A tyrosine near the C-terminal end of the target, a phage portal protein from Bacillales, stood out in this site, with a cluster of binder side chains gathered around it. All structures and changes in binding described here were computed, not measured.

Target sequence: MSKLQAFFSQNVKFNKQLDVIISERFIDENGKLIPWKIRSMSEKENELIRKNTPRDKKGNIEGESYAAKLVTESVVFPNLKDPDLQKSYGVMGAEDLLKEMLLSGEYSRLCQKVQEANGFDINEMIQYAKN

Starting minibinder, 65 residues: NNLSSSLLFFLTLNKPLFSSMIRAGEVTSERAAEAFRKFGLQRAENDDGRRAVEEGAEEIRRVRR

This is the structural model for those sequences.
Amino acid sequence: MSKLQAFFSQNVKFNKQLDVIISERFIDENGKLIPWKIRSMSEKENELIRKNTPRDKKGNIEGESYAAKLVTESVVFPNLKDPDLQKSYGVMGAEDLLKEMLLSGEYSRLCQKVQEANGFDINEMIQYAKN
Amino acid sequence: NNLSSSLLFFLTLNKPLFSSMIRAGEVTSERAAEAFRKFGLQRAENDDGRRAVEEGAEEIRRVRR
């Protein structure tokens, strides 16, 4: 068998998922916290999001729109596309659902965890900014 | 502009993150801008990327509490 077999899709664990406590407000019947599941994205997936993101007047990608799409698509659980869940918050669309569900600090925590899921360790940068 | 996926990812997620931290008083705008610049320049691969990092750092520096 060749070492090339290690690169075949069935033998590679590219699609990492993280179980993350985003908010203590989401609990089950027994009072246990329900973690969110967040996945990494391939370069092809990122390319597709960029292609579908509006451009500003200078032709640059609108950063907040790209960030919102990226964060929203990274959430595996809960299902932000569930129409009944969206209705319960009085919104239409997964991006608006996310912003309605989460407190500002929780949304920021989700953004931080999305970077971690994609292999970006930002802790050193944050500590640099605090010191 | 010609930004790598890594840099675009960095810019789009960390500008709002630092803005939030500044408004919460967790970091100063000056320190956040310096951190953003330092770590963003490590990801920049061309002049377009370096320019985008500098612009983002200046946006962060102007955030008011």

That tyrosine, Tyr128, lay against the binder's second helix, along with target Met125 and Ala129. The binder's first helix ran across target Tyr66, Leu70, Gln115 and Phe120. Each design was built from, and compared with, the best one so far, called the reference.

## Design 1: K38W

The K38W replacement was predicted to be neutral for affinity. Lys38, in the binder's second helix, had rested against target Tyr128, whereas tryptophan found no lasting contact. Offering the tyrosine an aromatic partner produced no stable stacking, and the starting binder remained the reference.

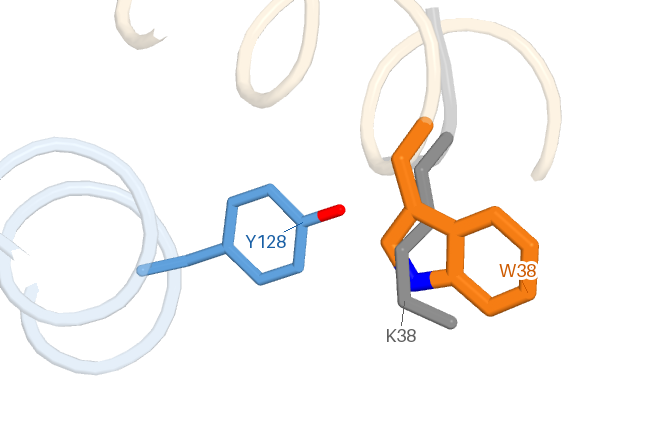
K38W beside target Tyr128, with the old side chain in gray, the new one in orange and target residues in blue. Each close-up shows one of several predicted models, with close polar atoms joined by dashes; a bond that most other predictions lack is treated as absent in the text.

## Design 2: V27I

Predicted binding under V27I was preserved. Valine and isoleucine at this binder loop position both touched target Ala129 and Lys130. The extra carbon apparently had little to add, and valine stayed.

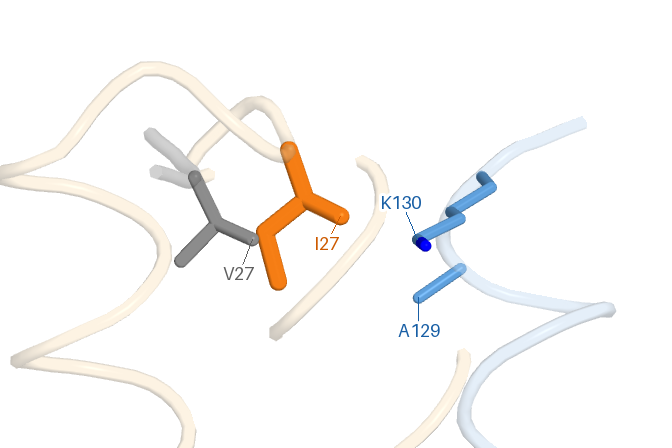
V27I with target Ala129 and Lys130.

## Design 3: F39T

F39T was flagged as making little difference to predicted affinity. Phe39, in the binder's second helix, had covered target Glu124, Met125 and Tyr128, while threonine reached only Met125. Binder Lys38 left Tyr128, but binder Ala35 picked up Met125, perhaps compensating. The replacement was not kept.

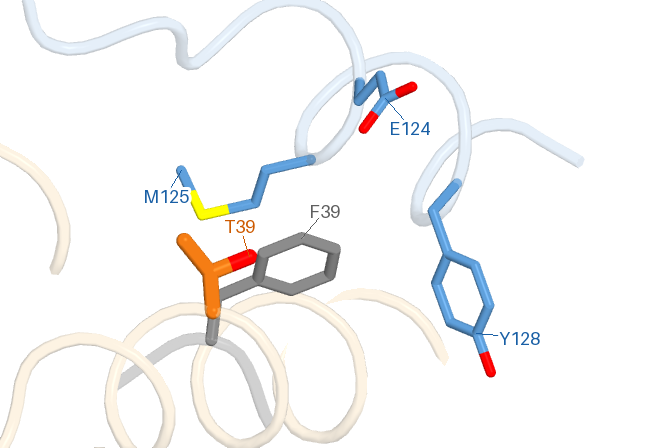
F39T with target Glu124, Met125 and Tyr128.

## Design 4: L17M and S20A

Once L17M and S20A were introduced, the modelled interaction strengthened. In the binder's first helix, Leu17 had only grazed target Gln115, Ile122 and Ile126. Methionine settled against target Gln112 and both isoleucines, with a backbone hydrogen bond to target Ser108. Its longer, flexible chain plausibly reached this hydrophobic patch more easily.

Binder position 20 stayed peripheral, near target Ser104 and Ser108, and binder Ser5 lost its hydrogen bond to target Arg50. This comparison could not divide the credit, and both replacements entered the reference.

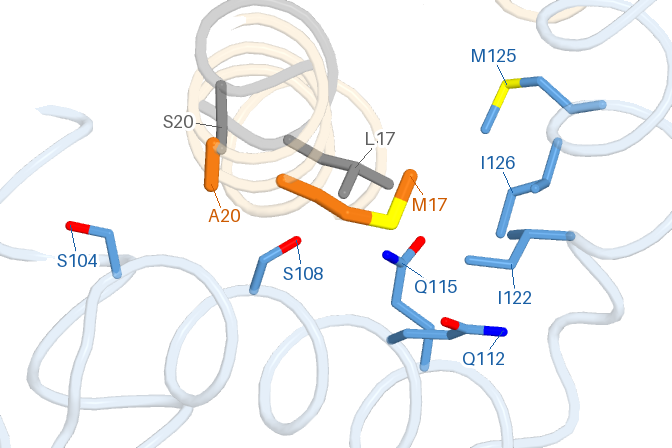
L17M and S20A with target residues including Ser104, Ser108, Gln112, Ile122 and Ile126.

## Design 5: F39K

The F39K replacement was neutral with respect to computed affinity. Like threonine, lysine retained target Met125 and gave up Glu124 and Tyr128, with no salt bridge appearing to the glutamate. The ring at binder position 39 again looked dispensable, and the reference was unchanged.

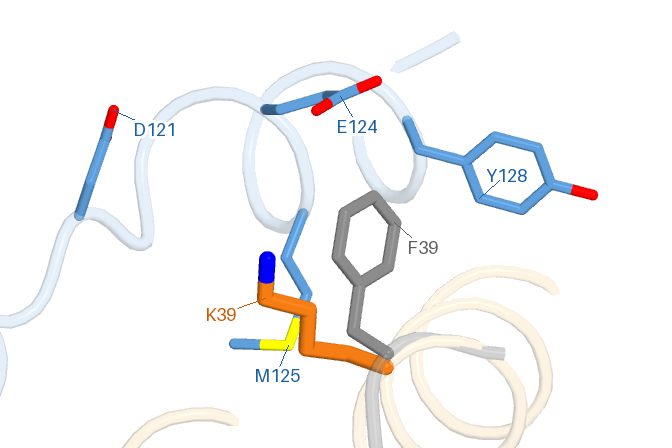
F39K with target Asp121, Glu124, Met125 and Tyr128.

## Design 6: T12I and F36W

Predicted binding under T12I and F36W was severely impaired. In the binder's first helix, Ile12 kept threonine's contacts with target Tyr66 and Ala67 and added Gly63. In the second, Phe36 had skimmed target Met125, and tryptophan made no stable target contact. Binder Met17 also lost its hydrogen bond to target Ser108.

These changes hardly explained so large a drop. Tryptophan may have crowded the binder's own fold, but neither replacement was tested alone, and both were discarded.

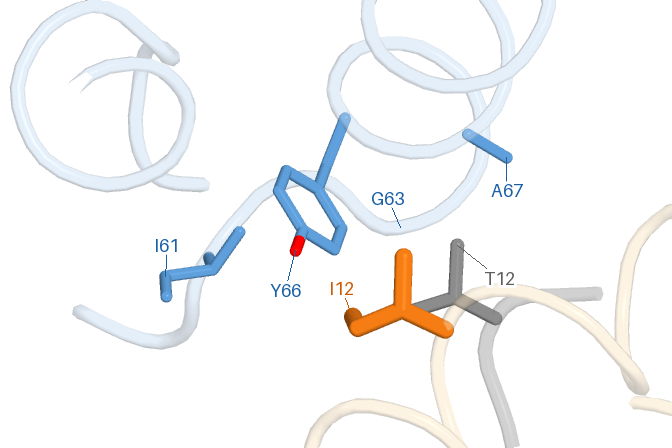
T12I with target Ile61, Gly63, Tyr66 and Ala67.

## Design 7: L13F and F39W

L13F with F39W was flagged for a predicted affinity loss. Leu13, in the binder's first helix, had touched target Leu70 and Gln115, and phenylalanine added Ala67, Val71, Cys111 and Val114. Binder Trp39 kept the partners of Phe39, while binder Met17 lost its hydrogen bond to target Ser108. A larger ring can touch more surface yet prop a helix out of position, which may have happened here. Neither replacement was kept.

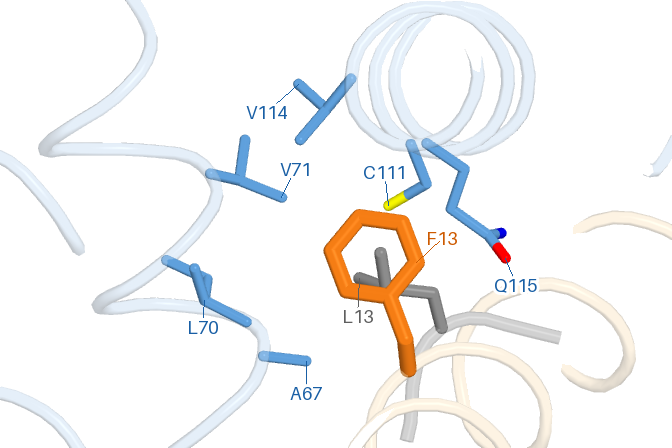
L13F with target Ala67, Leu70, Val71, Cys111, Val114 and Gln115.

## Design 8: E34D and F36I

Once E34D and F36I were placed in the binder's second helix, the computed interaction weakened. Glu34 had lain against target Tyr128, which the shorter aspartate scarcely reached, and Ile36 lost phenylalanine's faint touch on target Met125. Binder Ser5 also lost its hydrogen bond to target Glu43. Shorter reach or altered internal packing could have been responsible, and the pair was dropped.

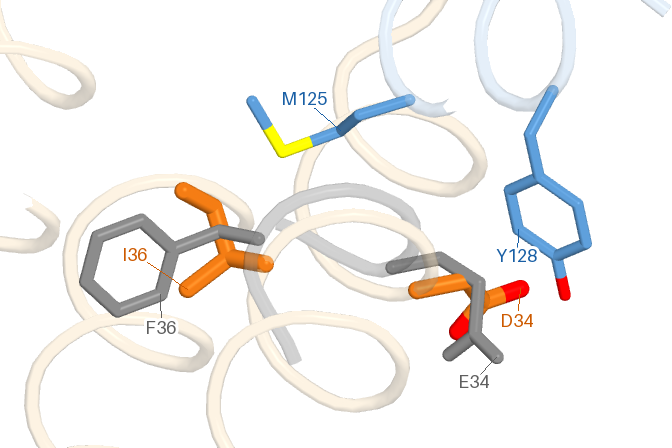
E34D and F36I with target Met125 and Tyr128.

## Design 9: F10L and E59R

The F10L and E59R replacements greatly enhanced predicted affinity. Phe10, in the binder's first helix, had leaned on target Met125, whereas leucine met target Gln115 and Phe120. Binder Ser6, Phe9 and Leu13 gained target Phe120, Asn46 and Val114, respectively, suggesting that the helix seated better with a smaller side chain.

Position 59, in the binder's third helix, had no persistent target contact before or after, although reversing a charge can act at a distance. Both replacements joined the reference.

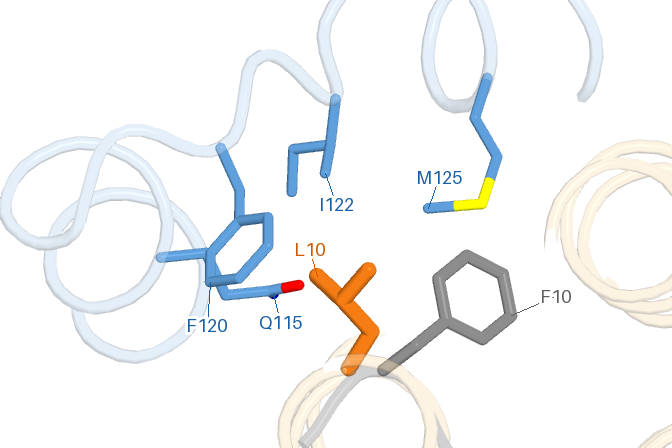
F10L with target Gln115, Phe120, Ile122 and Met125.

## Design 10: N1S and L10F

Modelled binding under N1S and L10F was impaired. The binder's first residue only brushed target Asn60 in either form. The restored Phe10 returned to target Met125 and abandoned Gln115 and Phe120, while binder Ser6 and Leu13 also lost packing. This supported leucine at position 10, though N1S kept it from being a clean test. The reference stood.

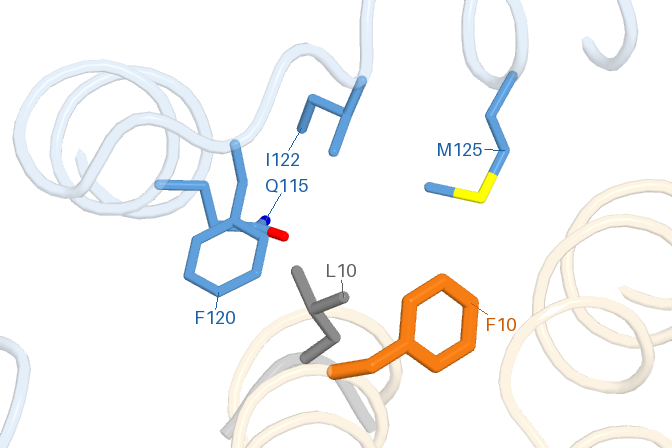
L10F with target Gln115, Phe120, Ile122 and Met125.

## Design 11: L13V

L13V was flagged for a large loss of predicted affinity. Binder Leu13 had reached target Ala67, Leu70, Val114 and Gln115, while valine touched only Cys111 and Gln115. Valine is shorter and its beta branching suits helices less well, so it probably left this largely hydrophobic patch underfilled. New contacts elsewhere did not make up for it, and leucine stayed.

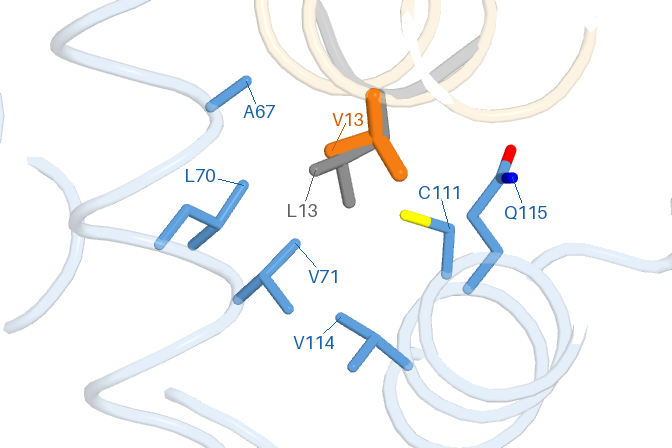
L13V with target Ala67, Leu70, Val71, Cys111, Val114 and Gln115.

## Design 12: N14G and F18V

Once N14G and F18V were introduced, the predicted interaction weakened sharply. In the binder's first helix, Asn14 had hydrogen-bonded to target Gln115 and touched Met125, and Phe18 had covered target Met125 and Ala129. Glycine and valine left only glancing contacts. The missing bond, reduced hydrophobic burial and glycine's tendency to loosen helices could all have contributed. Both replacements were rejected.

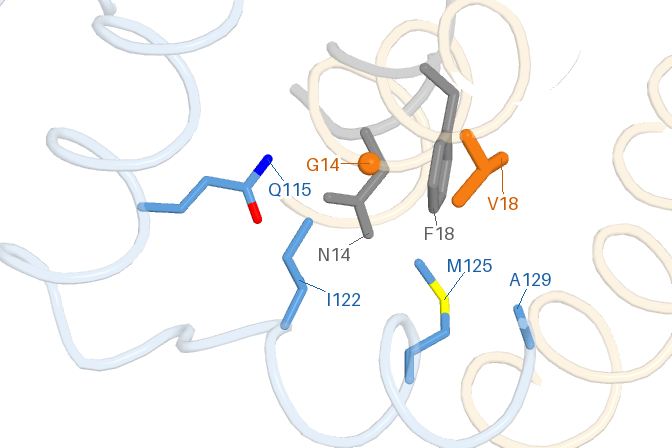
N14G and F18V with target Gln115, Ile122, Met125 and Ala129.

## Design 13: L13P and R31G

The L13P and R31G replacements greatly reduced computed affinity. Binder Pro13 kept target Gln115 but lost leucine's hydrophobic partners, and proline may also have distorted the first helix. In the second, Arg31 had hydrogen-bonded to the backbone of target Tyr128 and lain against that residue and Ala129, whereas glycine merely grazed Ala129. Either change could have been costly, and neither was carried forward.

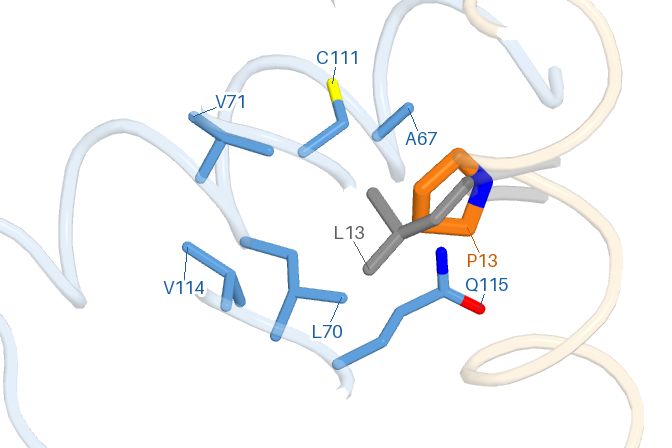
L13P with target Ala67, Leu70, Val71, Cys111, Val114 and Gln115.

## Design 14: P16A

Predicted binding under P16A was improved. Binder Pro16 had lightly touched target Ala67, Tyr107 and Cys111, and alanine was similarly marginal. Elsewhere, binder Thr12 and Met21 gained target Gly63 and Ile126, while binder Leu13 and Ala20 lost target Val114 and Ser104, respectively.

The contacts gave no clear explanation. Alanine restores the backbone NH that proline lacks, so a more regular first helix was a reasonable inference. This design became the reference.

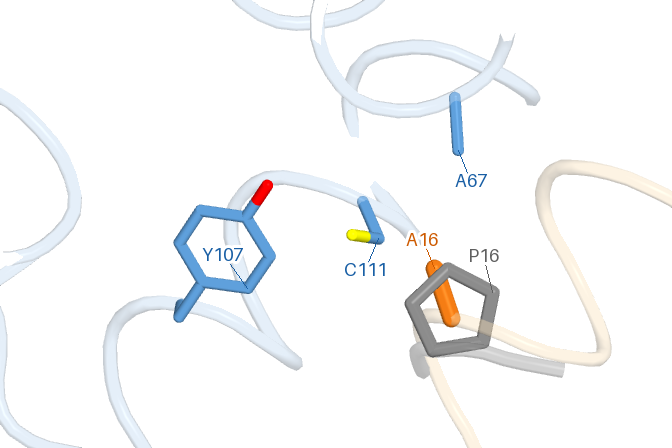
P16A with target Ala67, Tyr107 and Cys111.

## Design 15: F9E and E26K

F9E with E26K was flagged for lower expected affinity. Phe9, in the binder's first helix, had spanned target Asn46, Leu70, Gln115, Asn118 and Phe120, and glutamate retained only Phe120. Binder loop position 26 stayed at the fringe of target Gly105 and Lys130. Trading a well-packed ring for a charge seemed the likelier cause, though it was not isolated. The pair was set aside.

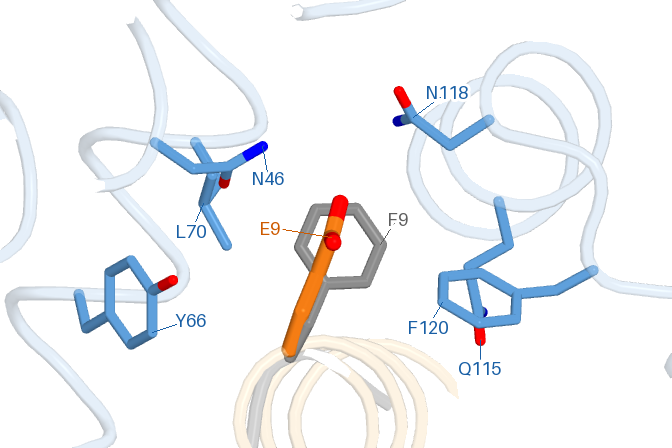
F9E with target Asn46, Tyr66, Leu70, Gln115, Asn118 and Phe120.

## Design 16: S6Y and T12Y

Once S6Y and T12Y were added to the binder's first helix, the modelled interaction weakened. Tyr6 touched target Phe120, as serine had. Tyr12 kept target Gly63 and Tyr66 but exchanged Ala67 for Ile61. Binder Leu8 lost target Tyr66 and binder Phe9 lost target Asn46, hinting that the added bulk displaced neighbors. The reference was retained.

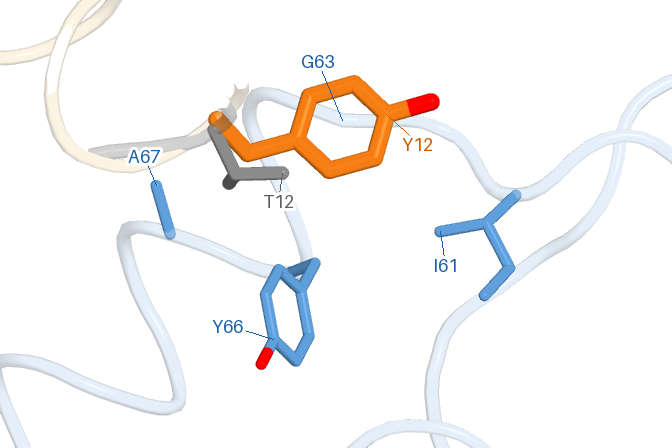
T12Y with target Ile61, Gly63, Tyr66 and Ala67.

## Design 17: A20S

The A20S replacement left predicted affinity about the same. Binder Ala20 had contacted target Ser108, and serine also reached Ser104. Either small residue seemed to suit this polar edge, which pointed to Met17 as the likelier source of the gain in design 4. Alanine stayed.

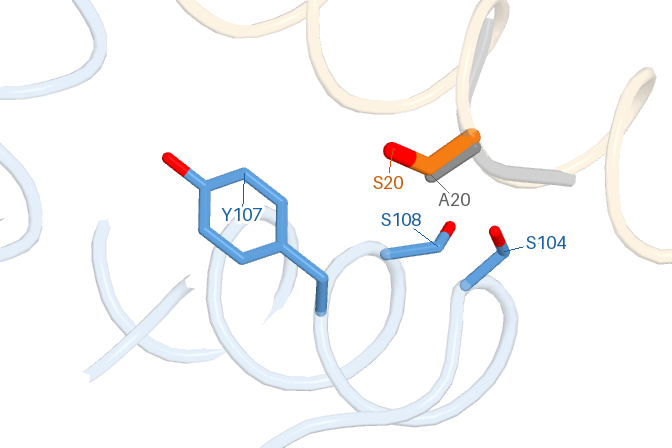
A20S with target Ser104, Tyr107 and Ser108.

## The overall best and the target's preferences

Design 14 was the best overall, carrying F10L, P16A, L17M, S20A and E59R. It was predicted to bind far better than the starting binder, with a confidently modelled interface. In that model, binder Arg59 formed a salt bridge with target Glu64, a contact not seen when it was first introduced.

Final sequence: NNLSSSLLFLLTLNKAMFSAMIRAGEVTSERAAEAFRKFGLQRAENDDGRRAVEEGAERIRRVRR

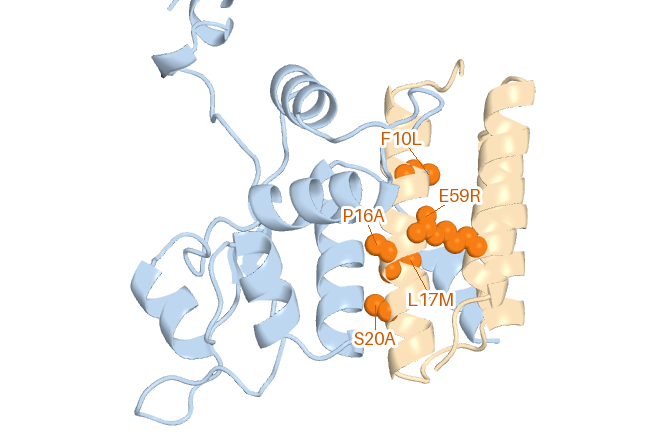
The whole final complex, with the target in pale blue, the binder in pale orange and side chains that differ from the start as orange spheres.

The predictions favored a proline-free first helix with hydrophobic side chains sized to the surface. The clearest case was binder Leu13 against target Ala67 and Leu70. Paired replacements also supported binder Phe9 and Leu10 against target Phe120, and a flexible Met17 reaching target Ile122 and Ile126. With the same caveat, they favored retaining binder Phe18 over target Met125, along with the hydrogen bonds from binder Asn14 to target Gln115 and from binder Arg31 to the backbone of target Tyr128.

Binder positions 20, 27, 38 and 39 tolerated the single replacements tried without benefiting. The predictions argued against shortening Leu13 and, less directly, against a charge at binder position 9, glycine at 14 or 31, extra bulk at 12 or 13, and replacing Phe36. They favored a close fit along the first helix over larger side chains that simply touched more of the target.